# Shaping a minibinder for Psychrobacillus lactate dehydrogenase

The surface this binder covers is a patch of helix, strand and loop, where hydrophobic side chains lie among polar and acidic ones. It belongs to lactate dehydrogenase from Psychrobacillus, and the sequence shown may be a single domain of that protein.

Target sequence: MEILLNRLHEGIEYLTSQGKQVTLIRMNPDIFESLTQDELSNVETTINAATVFGVPMEADENVEKYEFIISRPLN

Starting minibinder, 72 residues: SYSKKEVKLYIRYKFRLMRIYYRKGIDNEKGIAEAVEKEKAEAIKEEPEHAERMFDLALANSREEMEARAAQ

Backbone model:
């Protein structure tokens, strides 16, 4: 689990360093469940929402591991 | 509002139910019902204080979501 969190954090930081904004992380349901089942300080959950490092995350059975959804700033 | 443990259990049961629907398919009502009852019994054994309520919440939400998808 720590390796996965580290990879997610590094991915967010890398994309941010390139001037991109990570707006969502889509991930395999098994990974999503694992992240929400431990008491991880970087993962916050409610009934309606979940975030990792402050980035929204969603489960998607069509995703093998995880993928970053990015957007460009408006302007 | 729900405690952190209740949210954790809700998410756990929601994903267990979603995997049942995915594996069995929408048209396999008997197989789904049997798997759901097995999972609910196991959940209650694991977490006697919270499981029935959180499992039923997850079940209602999962059923509602599947019905919305079918209506599209």
């Amino acid at each position: 689990m720590e390796i996965l969190l580290n990879r997610l954090h590094e991915g967010i930081e890398y994309l941010t360093s390139q001037g991109k904004q990570v707006t969502l992380i889509r991930m395999n349901p098994d990974i999503f469940e694992s992240l929400t089942q431990d008491e991880l300080s970087n993962v916050e959950t409610t009934i309606n929402a979940a975030t990792v490092f402050g980035v929204p995350m969603e489960a998607d059975e069509n995703v093998e591991k995880y993928e970053f959804i990015i957007s460009r700033p408006l302007n | 509002s729900y405690s952190k443990k209740e949210v954790k259990l809700y998410i756990r049961y929601k994903f267990r139910l979603m995997r049942i629907y995915y594996r069995k398919g929408i048209d396999n009502e008997k197989g789904i019902a049997e798997a759901v009852e097995k999972e609910k019994a196991e959940a209650i054994k694991e977490e006697p204080e919270h499981a029935e309520r959180m499992f039923d919440l997850a079940l209602a939400n999962s059923r509602e979501e599947m019905e919305a998808r079918a209506a599209q």

All structures and binding effects here are computed rather than measured. Each mutant is built on the reference, the best design so far, and compared with it. The first reference is the starting design, which cannot be placed reliably on the target. Residues belong to the binder unless identified as the target's.

## Mutant 1

How does predicted affinity change with Y2F/V7W/Y10I?

Result: Predicted affinity falls. Loop residue Tyr2 loses its hydroxyl, while in helix 1 Val7 gains bulk and Tyr10 loses its ring. Neither design has a dependable pose, so contacts cannot explain the decline.

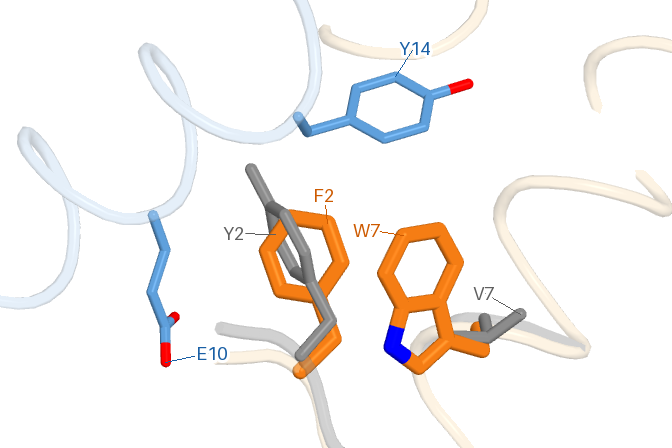
V7W and Y2F with target Glu10 and Tyr14, the old binder laid onto the new pose; old side chains are gray, new ones orange and target residues blue. In every panel, a dashed line is a polar contact in that particular model; a bond that most other predictions lack is treated as absent in the text.

## Mutant 2

Would V7E/K8Y/R12M tighten or loosen the grip on the target?

Result: Loosen it, according to the prediction. Helix 1 gains an acid and gives up two positive charges. That might suit a partly acidic surface poorly, but there is no trustworthy complex in which to check.

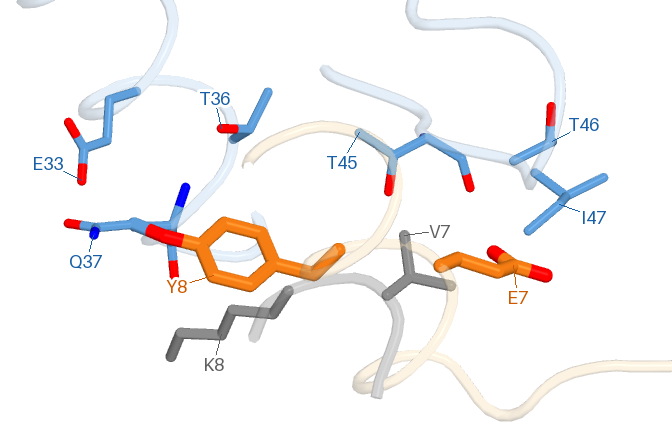
K8Y and V7E with target Glu33, Thr36, Gln37 and Thr45 to Ile47.

## Mutant 3

What consequence does N61D have for binding to the target?

Result: Predicted binding becomes weaker. An amide in helix 3 becomes an acid of similar size. The binder's position remains uncertain, leaving the cause unknown.

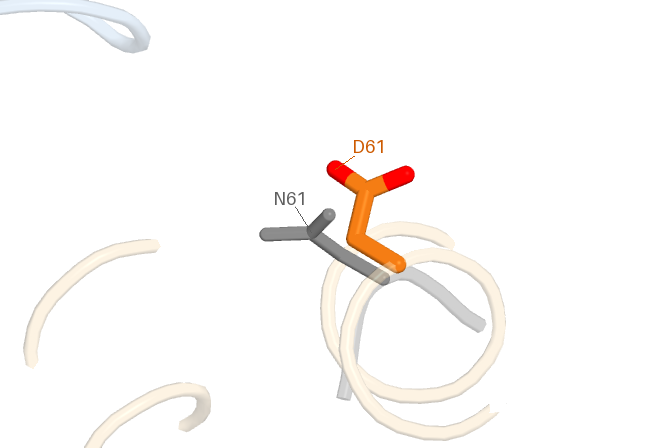
N61D, with no target residue close enough to be drawn.

## Mutant 4

What change in predicted affinity results from I11W/Y22S/K24L?

Result: Predicted affinity rises sharply, and the binder now takes a well-defined position. In helix 1, Trp11 rests against target Phe32, Thr36, Thr45 and Ala49 and hydrogen-bonds to the backbone of target Thr46. Its indole offers a broad hydrophobic face and an NH donor, which isoleucine's side chain cannot match.

Ser22 and Leu24, further along the helix, make no lasting contact with the target. Trp11 is therefore the likeliest contributor, although its effect is not isolated. All three mutations carry forward into the new reference.

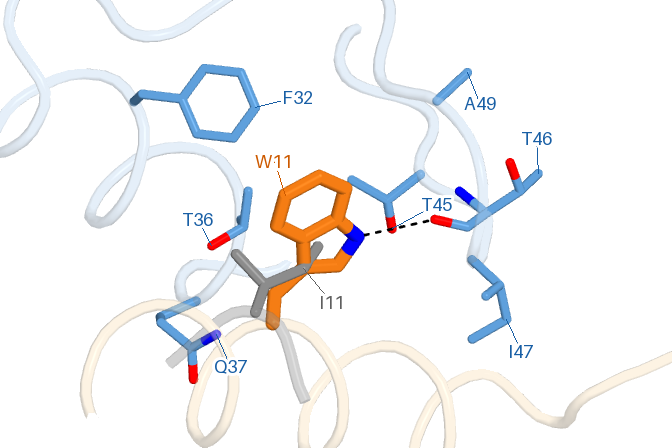
I11W with target Phe32, Thr36, Gln37, Thr45 to Ile47 and Ala49.

## Mutant 5

Would F15H/R19N/L57F make the grip tighter or looser?

Result: Much looser, as modelled, and the pose becomes uncertain. In the reference, Phe15 lies against target Pro29, Phe32 and Glu33, and Arg19 forms a salt bridge with that glutamate. From helix 3, Leu57 meets target Ile47. Histidine is smaller and more polar than phenylalanine, asparagine is short and uncharged, and Phe57 adds bulk, so any of them could contribute.

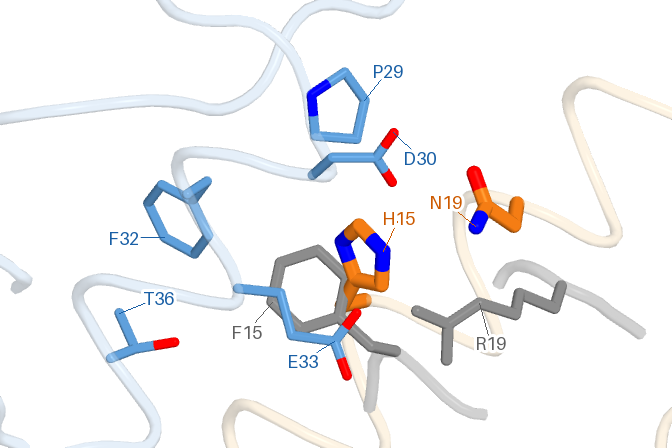
F15H and R19N with target Pro29, Asp30, Phe32, Glu33 and Thr36.

## Mutant 6

What does W11Q/F15I/R19Y do to binding?

Result: Predicted binding becomes far weaker. Gln11 keeps the hydrogen bond to the backbone of target Thr46 but loses the indole's packing, while Ile15 retains the partners of Phe15. Tyr19 trades the salt bridge for contact with target Pro29 and a hydrogen bond to target Asp30. Tyr10 also loses its bond to the backbone of target Ile47. The polar contacts that remain apparently cannot cover these losses.

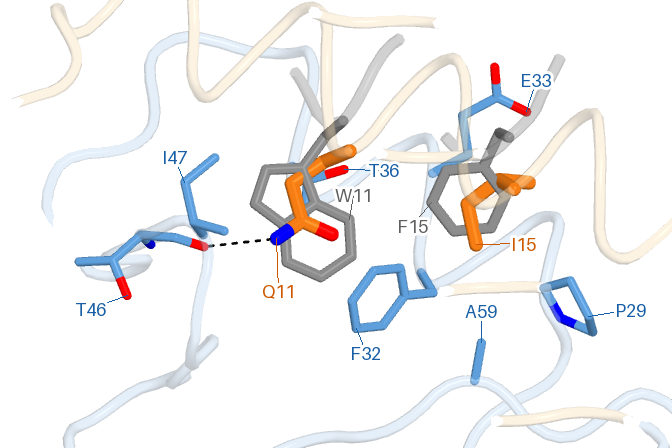
W11Q and F15I with target Pro29, Phe32, Glu33, Thr36, Thr46, Ile47 and Ala59.

## Mutant 7

How does predicted affinity respond to V7G/F15Y/N61H?

Result: Predicted affinity falls steeply, and no reliable pose remains. Glycine removes the side chain that Val7 sets against target Thr45 and Thr46, and it may destabilize helix 1. Tyr15 adds a hydroxyl to a ring that may have no room for one. His61 replaces an asparagine that only grazes target Ile47 and Asn48.

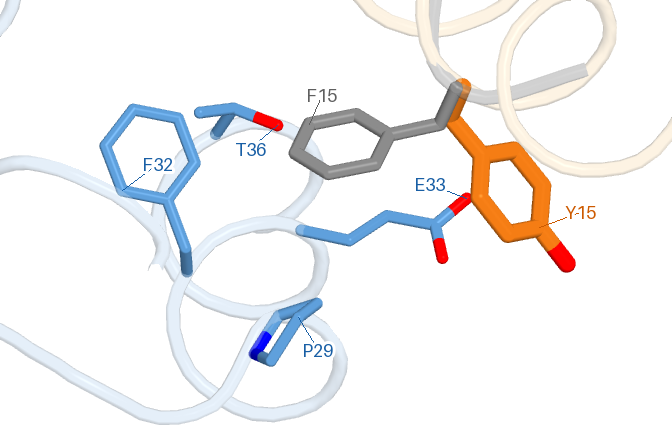
F15Y with target Pro29, Phe32, Glu33 and Thr36, the mutant laid onto the earlier design's pose.

## Mutant 8

Would Y10N/R19K/L57K tighten or loosen the binder's hold?

Result: Loosen it greatly in the prediction, leaving its placement in doubt. In the reference, Tyr10 and Leu57 lean on target Ile47, and Tyr10 hydrogen-bonds to its backbone. A small amide and a charged lysine are probably poor partners for that hydrophobic side chain. Lys19 preserves the charge that pairs with target Glu33, but whether it can replace arginine is not tested separately.

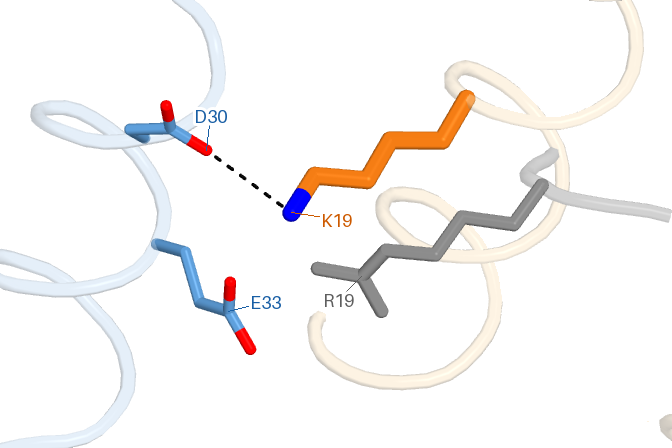
R19K with target Asp30 and Glu33.

## Mutant 9

What consequence does V7A/K8E/M54Y have for binding?

Result: Computed binding becomes much weaker, with no convincing pose. Alanine offers less surface than Val7 to target Thr45 and Thr46. Glu8 reverses the charge of Lys8, which lies along target Gln37 and hydrogen-bonds to it through its own backbone. Tyr54 puts a ring in helix 3 where methionine merely brushes target Ile47. These effects cannot be separated.

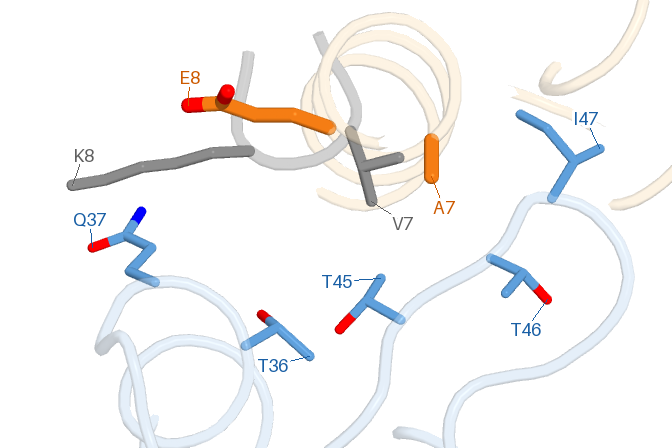
V7A and K8E with target Thr36, Gln37 and Thr45 to Ile47.

## Mutant 10

How would you describe the change in predicted affinity from Y10Q?

Result: Predicted affinity falls sharply, and this mutation alone is enough to unsettle the pose. Glutamine can still form hydrogen bonds, but it lacks tyrosine's ring and reach. Those features probably let Tyr10 cover target Ile47 while bonding to its backbone.

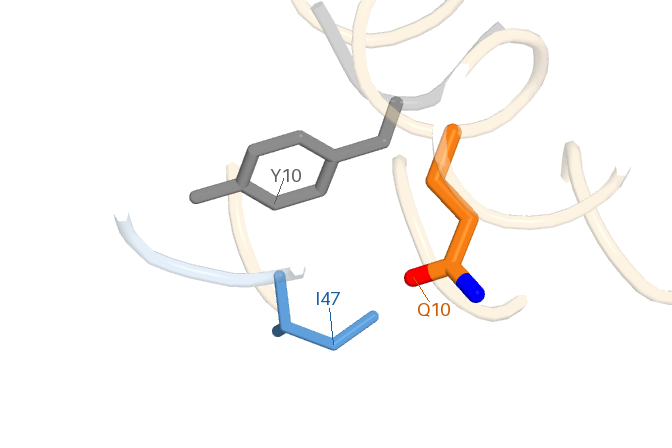
Y10Q with target Ile47.

## Mutant 11

Does R12F/F15W/L57K tighten the grip or loosen it?

Result: The modelled grip is far looser, and the binder has no clear position. Arg12, at the edge of target Gln37, loses its charge, while a charge replaces Leu57 beside target Ile47. Trp15 may be too large for the place Phe15 occupies on the target helix, though it is not tested alone.

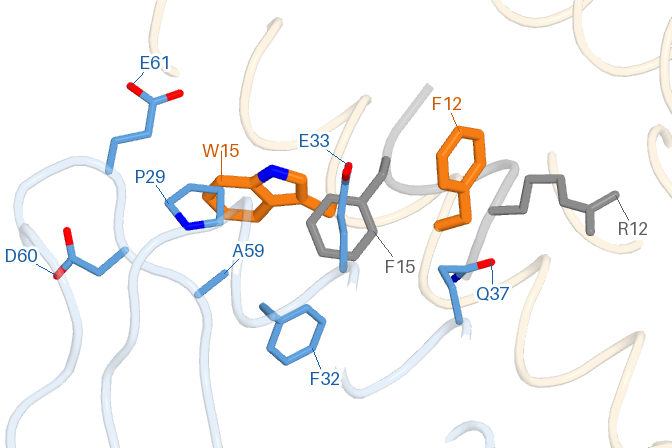
F15W and R12F with target Pro29, Phe32, Glu33, Gln37 and Ala59 to Glu61.

## Mutant 12

What effect does V7W/Y10F/R12S have on binding?

Result: Predicted binding becomes far weaker, and the pose is unreliable. Phe10 keeps the ring but has no hydroxyl to offer the backbone of target Ile47. Trp7 may crowd target Thr45 and Thr46, and Ser12 shortens a side chain that only just reaches target Gln37.

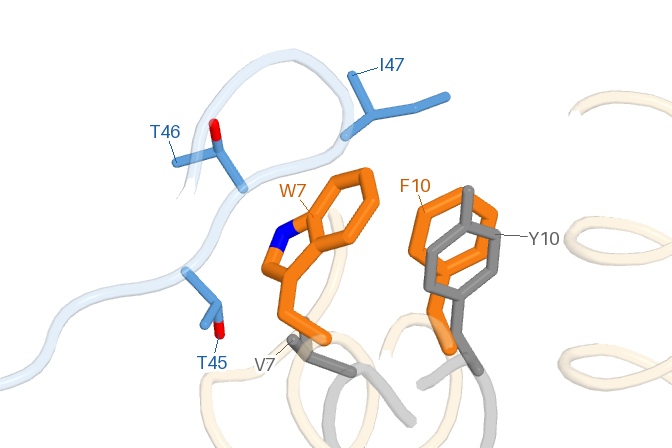
V7W and Y10F with target Thr45, Thr46 and Ile47.

## Mutant 13

What happens to predicted affinity with L17I/Y21F/N61D?

Result: Predicted affinity rises, and this mutant becomes the reference. Positions 17 and 21 in helix 1 have no persistent target contact before or after, and Asp61, like Asn61, only skims target Ile47 and Asn48. The contacts shift elsewhere: Tyr10 and Trp11 now pack against target Asn48, and Tyr10 hydrogen-bonds to it instead of to the backbone of target Ile47.

N61D alone is unfavorable in the starting design, so either its effect depends on context or its companions supply the gain.

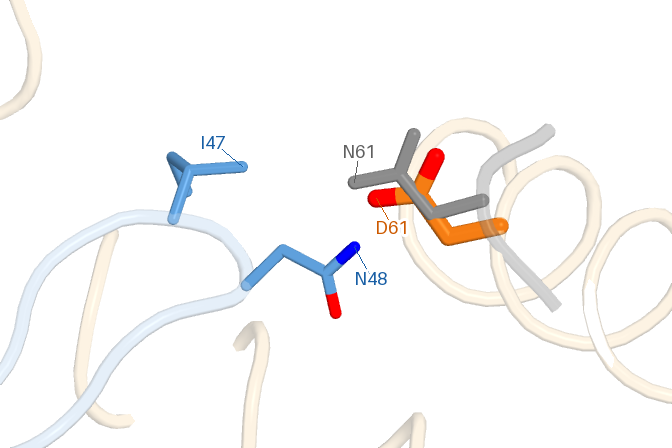
N61D with target Ile47 and Asn48.

## Mutant 14

Would E47D/E64R/E65M tighten or loosen the grip on the target?

Result: Neither, likely, as predicted binding is about the same. Binder positions 47, in a loop, and 64, in helix 3, stay clear of sustained contact. Met65 drops the faint touch of Glu65 on target Asn48, while Ser22 gains a hydrogen bond to target Glu61. These peripheral mutations seem tolerated, but they are not kept.

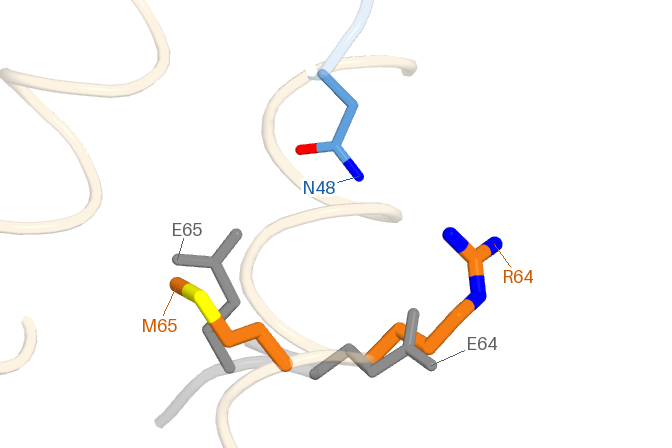
E65M and E64R with target Asn48.

## Mutant 15

What consequence does I26L/K38A/E47D have for binding?

Result: Predicted binding becomes weaker. Binder loop positions 26 and 47 and helix 2 position 38 do not steadily engage the target in either design, yet Phe15 loses its packing against target Pro29 and Ala59. The mutations may act indirectly, by shifting how helix 1 is presented.

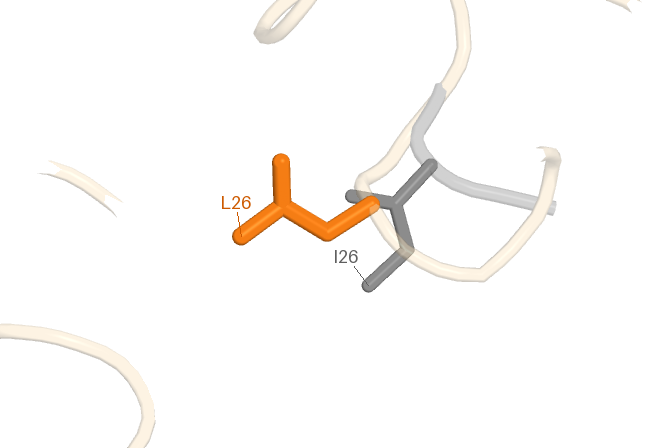
I26L, with no target residue near enough to be shown.

## Mutant 16

What change in predicted affinity results from K14Y?

Result: Predicted affinity rises greatly, and Tyr14 joins the reference. The contacts do not explain why. Lys14, in helix 1, only grazes target Asn48, and Tyr14 has no stable target partner. Tyr10 even loses a hydrogen bond to target Asn48, and Leu57 its packing against target Ile47. Tyrosine might support the binder's own fold, but that is conjecture.

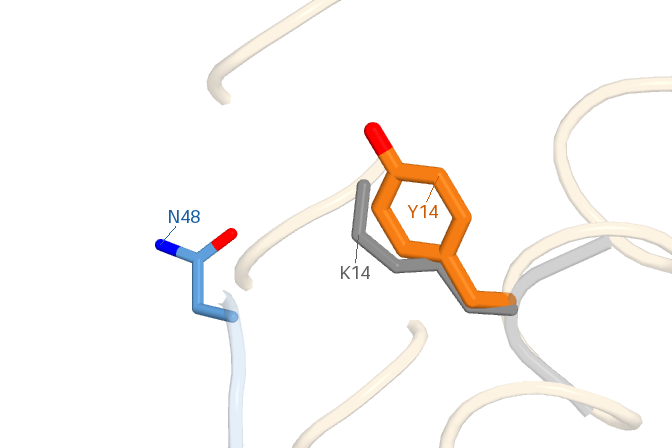
K14Y with target Asn48.

## Mutant 17

Would V7I/W11I/G31K leave the grip tighter or looser?

Result: Far looser in the prediction, with no dependable pose. Returning position 11 to isoleucine removes the indole that lies against target Phe32, Thr36, Asn48 and Ala49 and bonds to the backbone of target Thr46. This is the probable cause, although Ile7 also adds bulk at the interface and Lys31 alters helix 2 outside it.

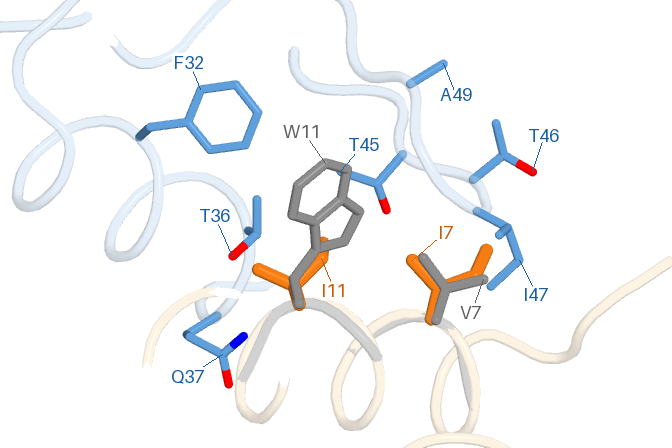
W11I and V7I with target Phe32, Thr36, Gln37, Thr45 to Ile47 and Ala49, the mutant laid onto the earlier design's pose.

## Mutant 18

What does V7S/W11N/R19H mean for binding to the target?

Result: Binding is expected to be much weaker, and the binder's placement becomes uncertain. Small polar side chains replace the packing surfaces of Val7 and Trp11. Histidine, shorter than arginine and mostly neutral, is unlikely to maintain the salt bridge to target Glu33.

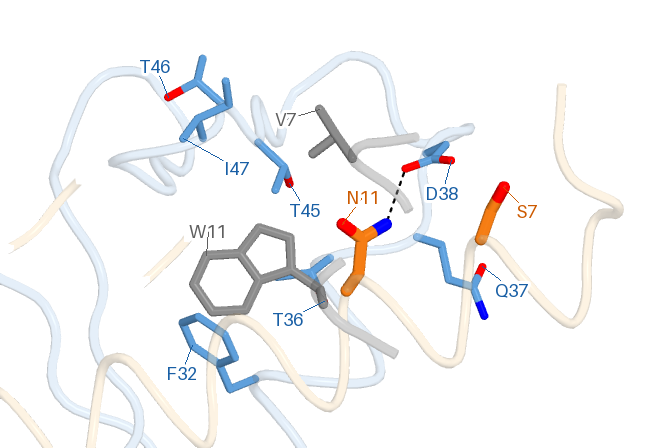
W11N and V7S with target Phe32, Thr36 to Asp38 and Thr45 to Ile47.

## Mutant 19

How does predicted affinity change with K8H/Y10W/R69K?

Result: Predicted affinity falls steeply. His8 packs against target Thr36 and Gln37 and bonds to the threonine, but gives up the hydrogen bonds of Lys8 to target Gln37. Trp10 still covers target Ile47 and Asn48 but lacks the bond Tyr10 makes to the latter's backbone. Lys69, in helix 3, loses a marginal contact with target Ala59.

Meanwhile, Arg12 takes over the salt bridge to target Glu33, and Arg19 moves to target Asp30. The rearranged network appears to be a poor substitute.

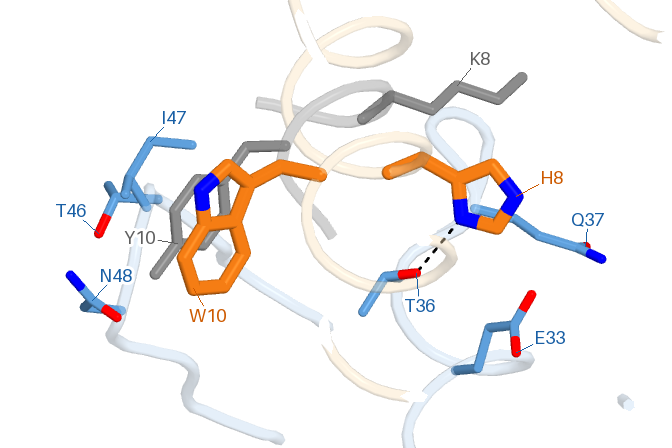
K8H and Y10W with target Glu33, Thr36, Gln37 and Thr46 to Asn48.

## The final design and what the target favors

The best design overall is mutant 16, which carries I11W/K14Y/L17I/Y21F/Y22S/K24L/N61D. Its interface is confidently modelled, and its predicted binding is far better than that of the starting design.

Final sequence: SYSKKEVKLYWRYYFRIMRIFSRLGIDNEKGIAEAVEKEKAEAIKEEPEHAERMFDLALADSREEMEARAAQ

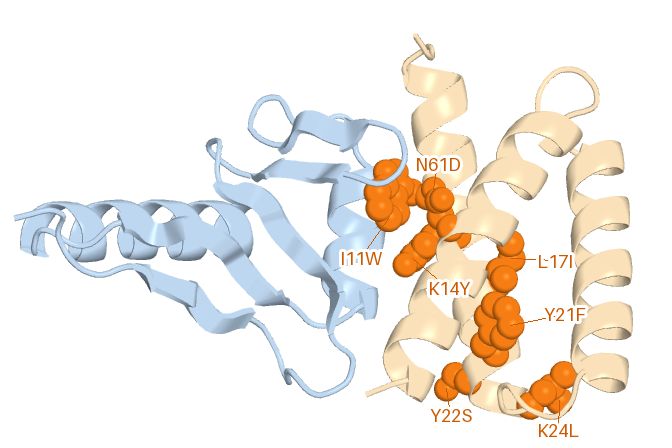
The final complex, with the target pale blue, the binder pale orange and side chains that differ from the start as orange spheres.

The predictions favor an interface carried by helix 1, with three aromatic residues at its center. Trp11 spans target Phe32, Thr36, Asn48 and Ala49 and bonds to the backbone of target Thr46. Tyr10 combines packing on target Ile47 and Asn48 with a bond to the latter's backbone. Phe15 supplies a nonpolar ring for target Pro29, Phe32, Glu33 and Ala59.

Around them, the predictions favor a compact hydrophobic Val7 against target Thr45 and Thr46, long polar Lys8 and Arg12 at target Gln37, and a positive Arg19 opposite target Glu33. Tyr2 and Asp61 add packing on target Ile47 and Asn48, respectively. Tyrosine is strongly preferred to lysine at position 14, despite making no steady contact.

The predictions argue against glutamine at position 10 and, on the less direct evidence of combined mutations, against replacing Trp11, resizing Val7 or Phe15, disturbing Lys8 or Arg19, or putting a charge at position 57. Where they are modelled at positions 10 and 11, substitutes that keep only the packing or only the hydrogen bond belong to poorer designs, so the favored side chains there are those that provide both.